Mutations in a minibinder against a GyrI-like domain-containing protein

The target is a GyrI-like domain-containing protein from Bacillaceae.

Target sequence: MSNTLTKSNVIAREGFDFVGNCTRTTNKVEMTADRRIPKLWDDFYKNEVLEAITHKKNSNVLAIYTDYETNEHGAYTFALGAEVRDNNLVPNGMESIQIPDQKYIVFTTRKGPLPGVIIEAWEEIWKWSERRERAYGADFELYDERAMDPNDGQVDIYISVK

Starting binder sequence: EKTLFELFEEALDRDDKKEAKRIFDLIMEPGYSPAAAGIGFADLMETLSDEQKAILQEFRDEFR

The predicted pose of the binder on its target:
Amino acid sequence: MSNTLTKSNVIAREGFDFVGNCTRTTNKVEMTADRRIPKLWDDFYKNEVLEAITHKKNSNVLAIYTDYETNEHGAYTFALGAEVRDNNLVPNGMESIQIPDQKYIVFTTRKGPLPGVIIEAWEEIWKWSERRERAYGADFELYDERAMDPNDGQVDIYISVK
Amino acid sequence: EKTLFELFEEALDRDDKKEAKRIFDLIMEPGYSPAAAGIGFADLMETLSDEQKAILQEFRDEFR
Repeated sequence: MSNTLTKSNVIAREGFDFVGNCTRTTNKVEMTADRRIPKLWDDFYKNEVLEAITHKKNSNVLAIYTDYETNEHGAYTFALGAEVRDNNLVPNGMESIQIPDQKYIVFTTRKGPLPGVIIEAWEEIWKWSERRERAYGADFELYDERAMDPNDGQVDIYISVK
Repeated sequence: EKTLFELFEEALDRDDKKEAKRIFDLIMEPGYSPAAAGIGFADLMETLSDEQKAILQEFRDEFR
């Protein structure tokens, strides 16, 4: 059966502008009751955050890991929102982020239940990671039409590389 | 404060499979932090015994 996690060759992508809600956290905090990422997702849906972003380039949701203090052991900013055409209209309470030109390896999850397939992918990304290859610039999860059924979804994870 | 993964490992160390399953389900709840959970599982695989890994795999198989 070929329903497995896959990994791309290195690709280069132009930078882009993003608007969304942000929080600062660590992976250790996220393993405790004080975890912040689940709250941001809950607020995202309850407050219709995606609908409030008016200059979206498309309907995809981006979950971005950026502003790494060091690596995955330090603090980082998690952001949840959408790519936008420009930074001129930022709704109250949201932030804009400019993602620079970067090179990536793209991990595509197997098709299956979210959250499980995304957790499996991150577990493999961790095992794969050599610190010299990961840039710790901005990494992101892309939620497009393949992610609409959470019981049988698929997500691309872009990992910035040197 | 102890992480969910530390509590999970402690439950396995004392052979409390029921508590281990309860904690596993908490880790897997909707509204998760998937990057952090992925790191947590990767770290567990470095410390768990073969018998404990089999129990973890049993729990993971239930999520397909």

All structures and outcomes here are computed rather than measured, so every statement about binding is a prediction.

1. The combination of T3R, F5Y, S33R and F41Y ranks far worse than the starting binder, which remains the working design. Originally, binder T3 and F5 rest against target M31, S33 hydrogen-bonds to target E30, and F41 lies on target I119 and E123. The mutant cannot be placed reliably. Its larger, polar side chains may fit these sites poorly, but none can be blamed individually.

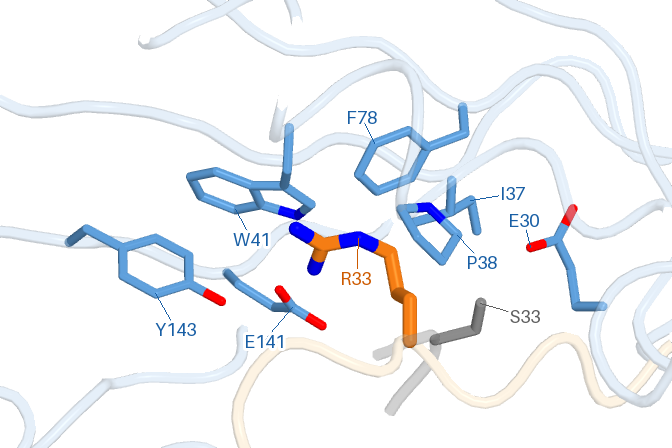
S33R is overlaid on the earlier pose near target E30 and I37, with the old side chain gray, the new one orange and target residues blue. The close-ups each come from a single predicted structure, whose polar contacts are dashed; the discussion ignores those that don't recur across predictions.

2. G38K alone is predicted to be very harmful. Binder G38, in the third helix, only grazes target I119, W122, E123 and W126, and with lysine there no dependable complex emerges. Having no side chain, glycine probably lets the helix approach closely.

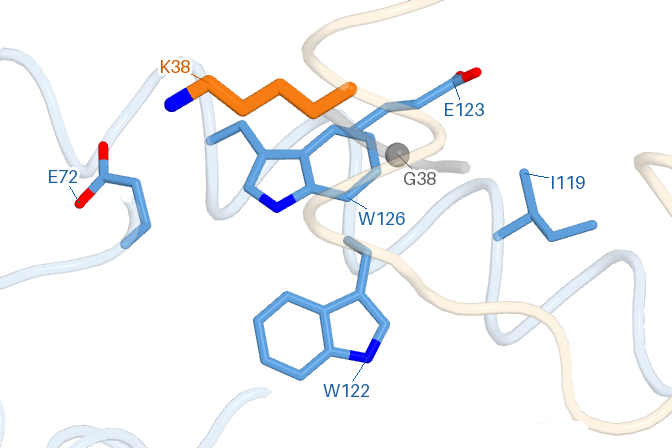
G38K is shown beside target I119, W122, E123 and W126.

3. A design carrying Y32F, I39L, F41A and R64M ranks much worse. Its position on the target is uncertain. Alanine removes the binder ring that covered target I119 and E123, a plausible cost, although the other three mutations may contribute.

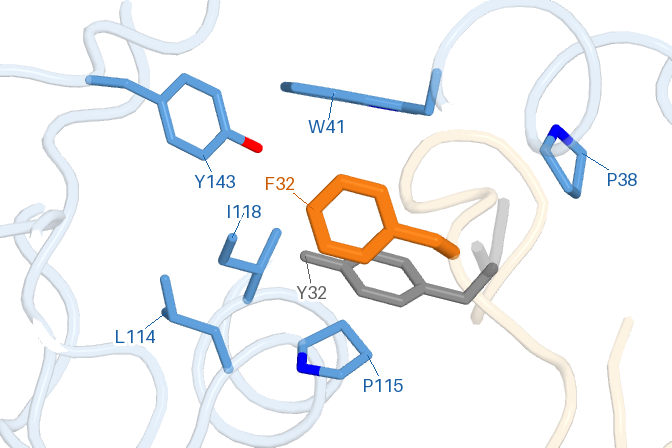
Y32F appears near target P38, W41 and P115.

4. Together, M28Y, G38K and I39F are predicted to be strongly harmful. Binder M28 previously touched target I119, and I39 met target N27, E72 and W126; now there is no trustworthy arrangement. G38K did the same alone and could account for the result.

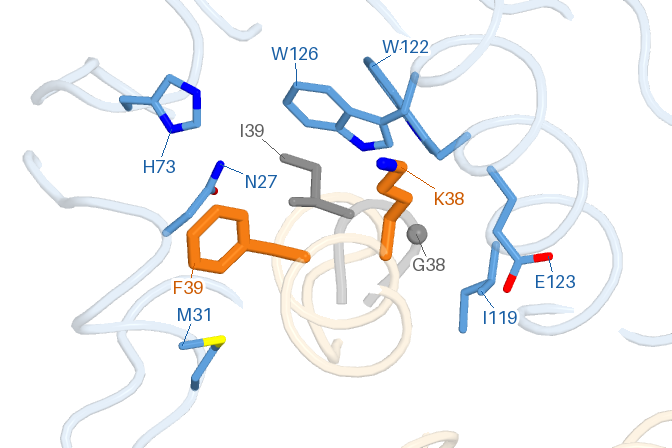
I39F and G38K are drawn with target N27, H73, W122 and W126.

5. With Y32G, P34R, A36F and I39F, the binder ranks far worse. It finds no settled position. Binder P34 had fitted against target I118 and I119, and A36 against target N27, E30 and M31, so enlarging both at once may crowd the start of the third helix.

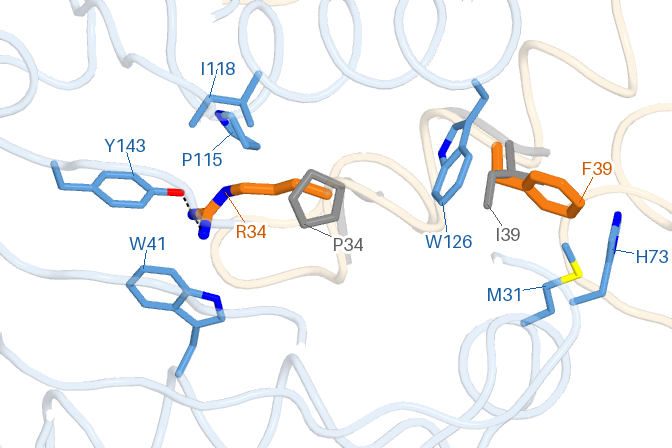
P34R and I39F are shown with target P115, I118, H73 and W126.

6. S33A, A36F and I39F are jointly predicted to be very harmful. Binder A33 still touches target I37 but lacks the hydroxyl that bonded to target E30. Binder F36 keeps target N27 and M31 while losing E30, and binder F39 trades target N27 and E72 for H73. The backbone hydrogen bond from binder L4 to target M31 also disappears, suggesting that the added bulk displaces the binder.

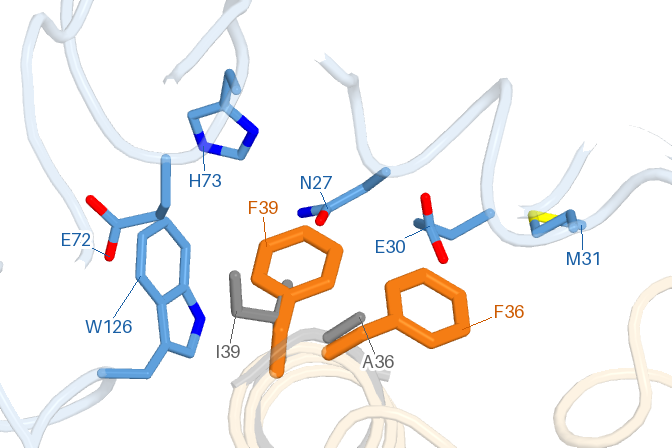
I39F and A36F appear among target N27, E30, M31, H73 and W126.

7. Y32H ranks better and enters the working design. The binder's loop tyrosine only brushed target P38, and histidine has no consistent partner, so local contacts do not explain the gain. Elsewhere, binder L4 gains packing on target M31, A42 meets target W126 and D43 hydrogen-bonds to target H73, while I39 leaves target N27. The smaller ring may let the binder settle differently.

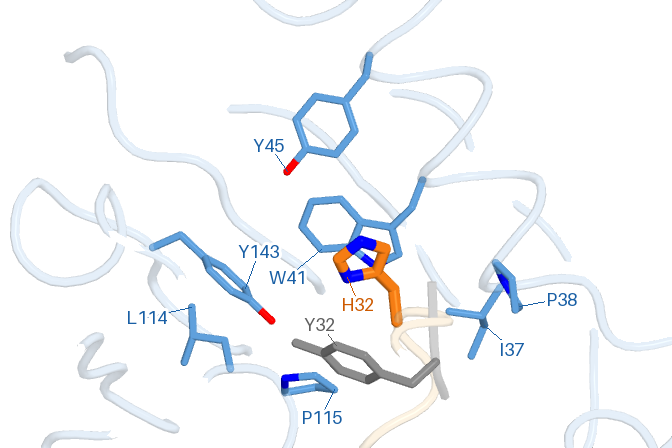
Y32H is shown near target I37, P38 and W41.

8. E1M is predicted to be highly harmful. Binder E1 touched target T32 and hydrogen-bonded to the backbone of target A33, whereas methionine lies against target T32 and D34 without that bond. Binder A36 gains contact with target M31, but binder L4 loses its packing there and the bond from D43 to target H73 breaks. These wider shifts may matter more than the methionine itself.

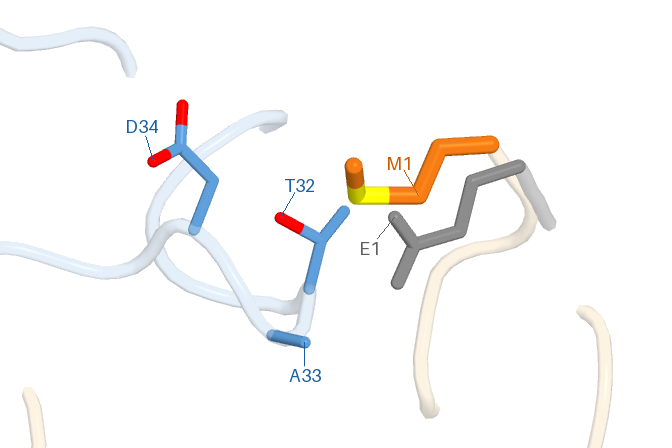
E1M is drawn beside target T32, A33 and D34.

9. The set L26E, P34K, I39L and A42K is predicted to be helpful, and all four are carried forward. Binder E26, at a second-helix position that had no steady contact, forms a salt bridge with target R35. Binder K34 adds target P115 to proline's partners, I118 and I119, and binder L39 regains target N27. Binder K42 leaves target E123, lies along W126 and K127, and pairs with E130. A backbone hydrogen bond also joins binder A35 to target W126, though some contacts elsewhere lapse. Complementary charges plausibly help, but no mutation is tested separately.

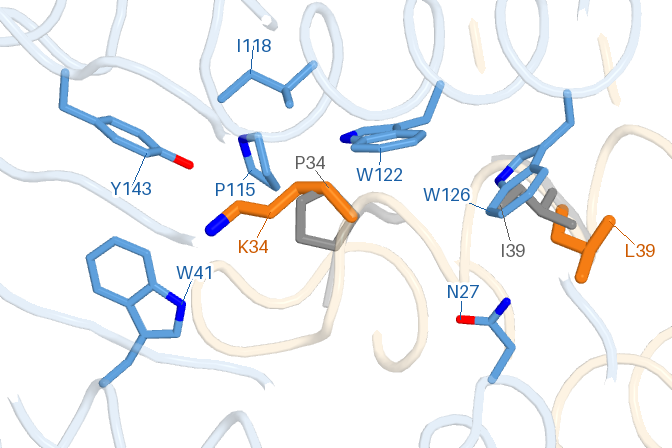
P34K and I39L appear with target N27, P115, I118 and W126.

10. Adding T3S, F5A and G38R makes the design rank far worse. No reliable complex is modelled. The first two mutations trim binder side chains that lay against target M31, while arginine occupies the apparently tight space at binder G38; either effect could be responsible.

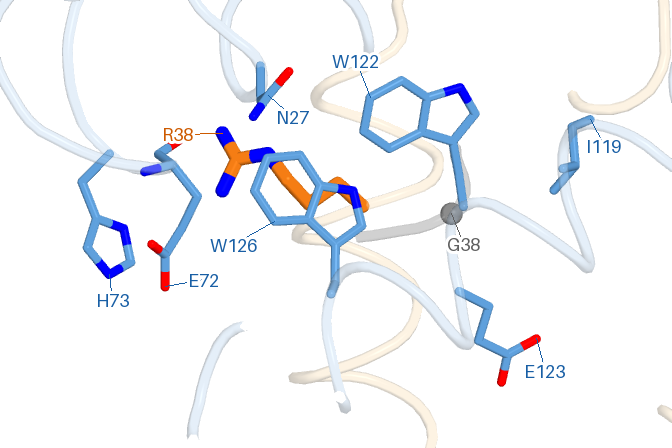
G38R is overlaid on the earlier pose near target I119, W122, E123 and W126.

11. The design with L4M, A36V and R60V ranks worse. Binder M4 keeps the backbone bond to target M31 and adds packing on M31 and R35, while binder V36 adds target E30. However, valine cannot make binder R60's salt bridge to target E123, and binder H32, S33 and L39 each lose a packing contact. These losses may outweigh the new hydrophobic surface.

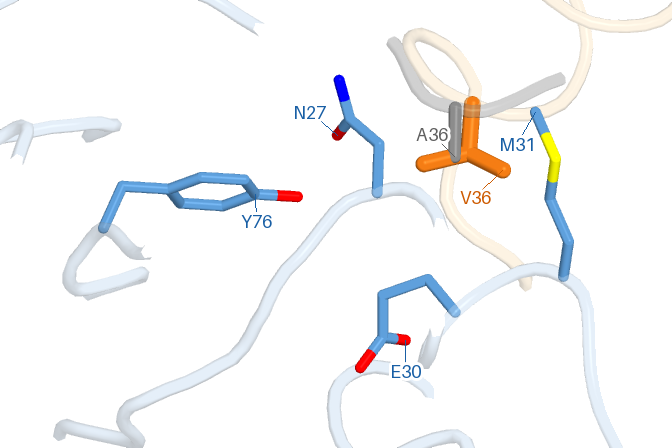
A36V is shown against target N27, E30 and M31.

12. P30K, A35V and F41Y are predicted to be severely harmful in combination. The mutant's placement is unresolved. Binder A35 had nestled against target Y65 and W122, with its backbone bonded to target W126. Branched valine may be too wide there, although the other mutations confound that reading.

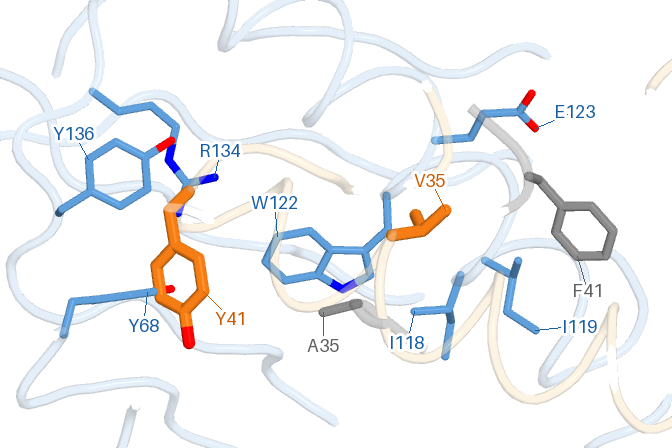
A35V and F41Y are overlaid on the earlier pose near target I119, W122 and E123.

13. Combining E1D, K2D, L4R and R60M gives a much worse ranking. The binder no longer docks convincingly. Three mutations alter the end of the chain that met target M31, T32 and A33, placing acidic groups near target D34, and the fourth removes the charge that paired with target E123. Both changes are plausible liabilities.

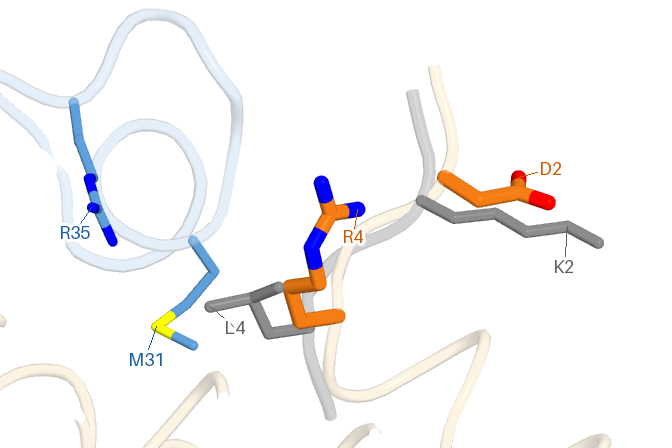
L4R and K2D are drawn with target M31 and R35.

14. On its own, G38I is predicted to be very harmful. As with lysine, the binder has no dependable position. Since both a hydrophobic and a charged side chain fare badly, lack of room beside target W122 and W126 is the likelier cause.

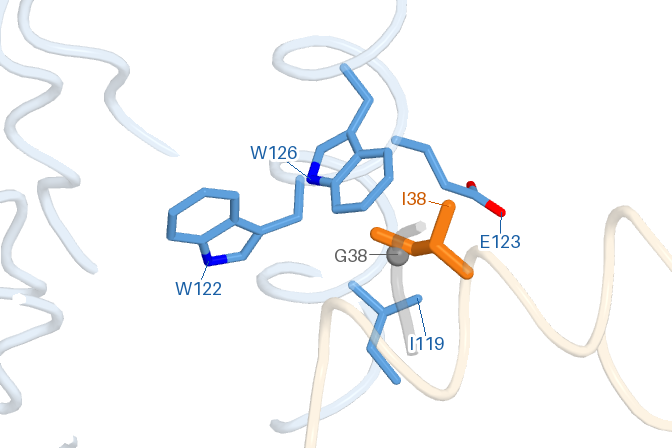
G38I appears beside target I119, W122, E123 and W126.

15. M45K leaves the ranking about the same and is not kept. Binder M45 scarcely reached target E123, whereas lysine lies against it and forms a salt bridge. Target E123 already pairs with binder R60, so a second positive partner may add little.

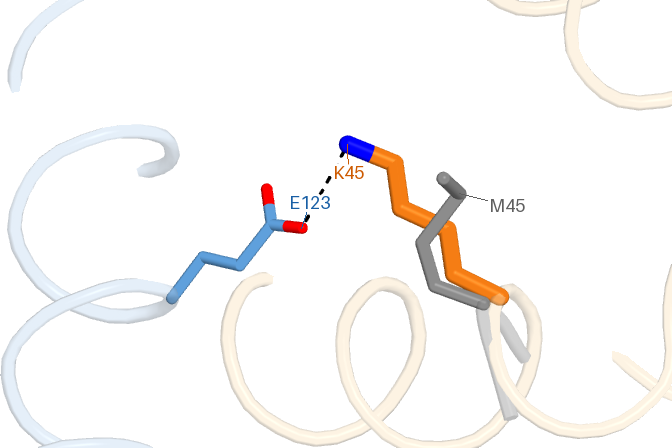
M45K is shown with target E123.

16. K42Q is predicted to be harmless but brings no clear gain, so lysine stays. Glutamine preserves the packing on target W126 and K127 and replaces the salt bridge to target E130 with a hydrogen bond. A long side chain with a polar tip seems sufficient here.

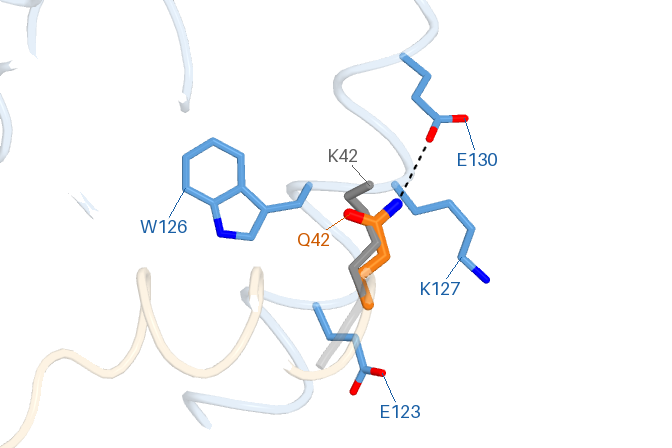
K42Q is drawn near target W126, K127 and E130.

17. L39F ranks about level with the working design, which retains leucine. Both side chains touch target N27, E72 and W126. The site appears to tolerate a ring, which suggests that the earlier designs containing I39F suffered from their other mutations, though their background differed.

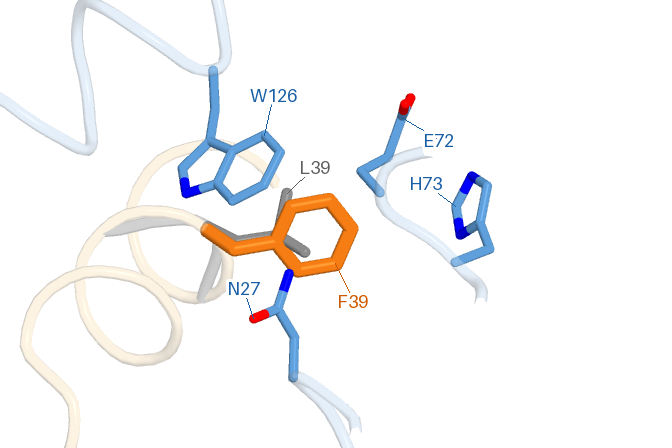
L39F appears among target N27, E72, H73 and W126.

18. A35K, G38N and F41H together rank far worse. The model offers no credible placement. Two small binder residues facing target W122 grow, and the ring against target I119 becomes more polar. Crowding would fit the earlier results, but the causes cannot be separated.

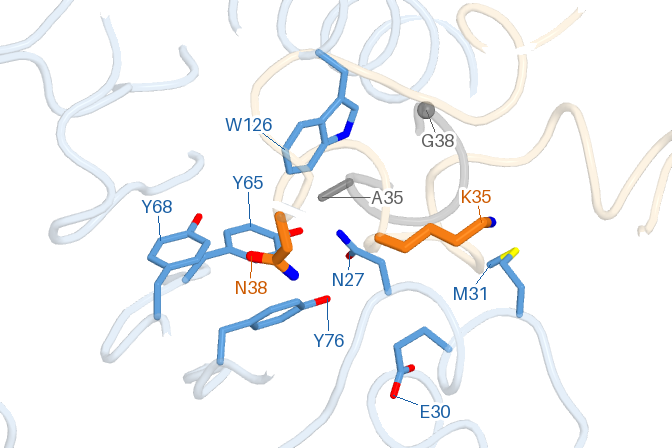
A35K and G38N are overlaid on the earlier pose near target Y65, Y68 and W126.

19. E1M, E46K and F63Y are predicted to be helpful as a group and are adopted. Binder E46 sat close to the like-charged target E130, and lysine turns that pairing into a salt bridge. Binder M1 gives up the hydrogen bond to target A33 but removes a negative charge near target D34, lying along target T32, A33 and D34. Binder Y63, like phenylalanine, only skims target P113. Relief of repulsion is a reasonable explanation, although E1M alone was very harmful in an earlier background and no single mutation can be credited.

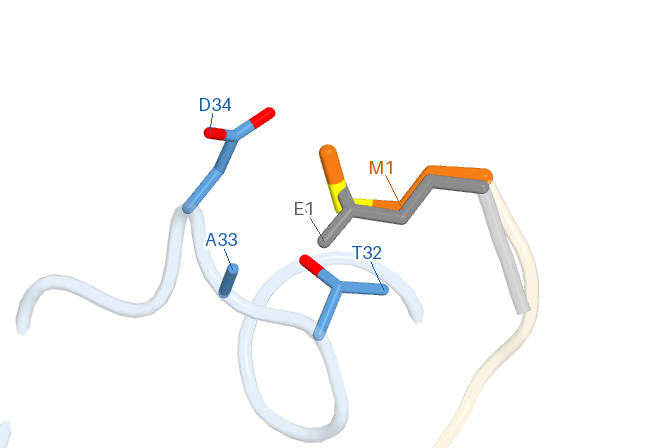
E1M is shown alongside target T32, A33 and D34.

Design 19 is the best overall, carrying E1M, L26E, Y32H, P34K, I39L, A42K, E46K and F63Y. It ranks far better than the start, and its interface is predicted with confidence.

Final binder sequence: MKTLFELFEEALDRDDKKEAKRIFDEIMEPGHSKAAAGLGFKDLMKTLSDEQKAILQEFRDEYR

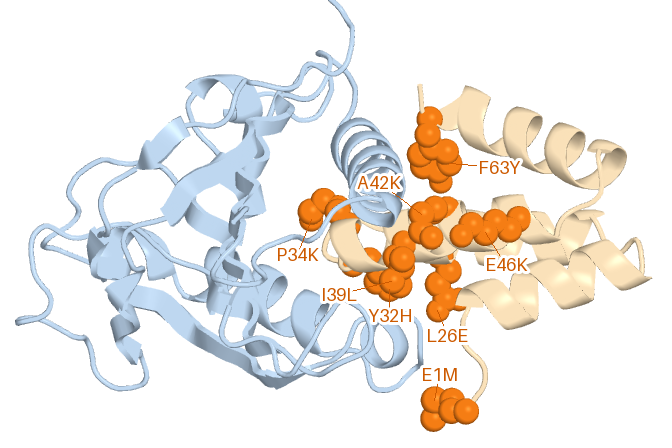
The whole final complex is shown with the target pale blue, the binder pale orange and the side chains that differ from the start as orange spheres.

The predictions favor a binder whose third helix lies close against target I119, W122 and W126. That fit appears to need glycine at binder position 38 and probably small residues at 35 and 36. Larger binder side chains surround them: leucine or phenylalanine at 39, phenylalanine at 41, where replacements were tried only in groups, and lysine or glutamine at 42. A second patch centres on target M31, held by binder T3, F5 and the backbone of L4. Histidine is preferred to tyrosine at binder position 32, and in the final model it hydrogen-bonds to target R35.

Around these patches, the favored designs match the target's charges, with binder E26 facing target R35, K42 and K46 facing target E130, and R60 facing target E123. An extra salt bridge does not necessarily improve predicted binding, as M45K shows. The clearest thing to avoid is a bulky side chain at binder position 38. Less certainly, the predictions also disfavor enlarging binder A35 or A36, trimming the side chains around target M31, and removing the charge of binder R60.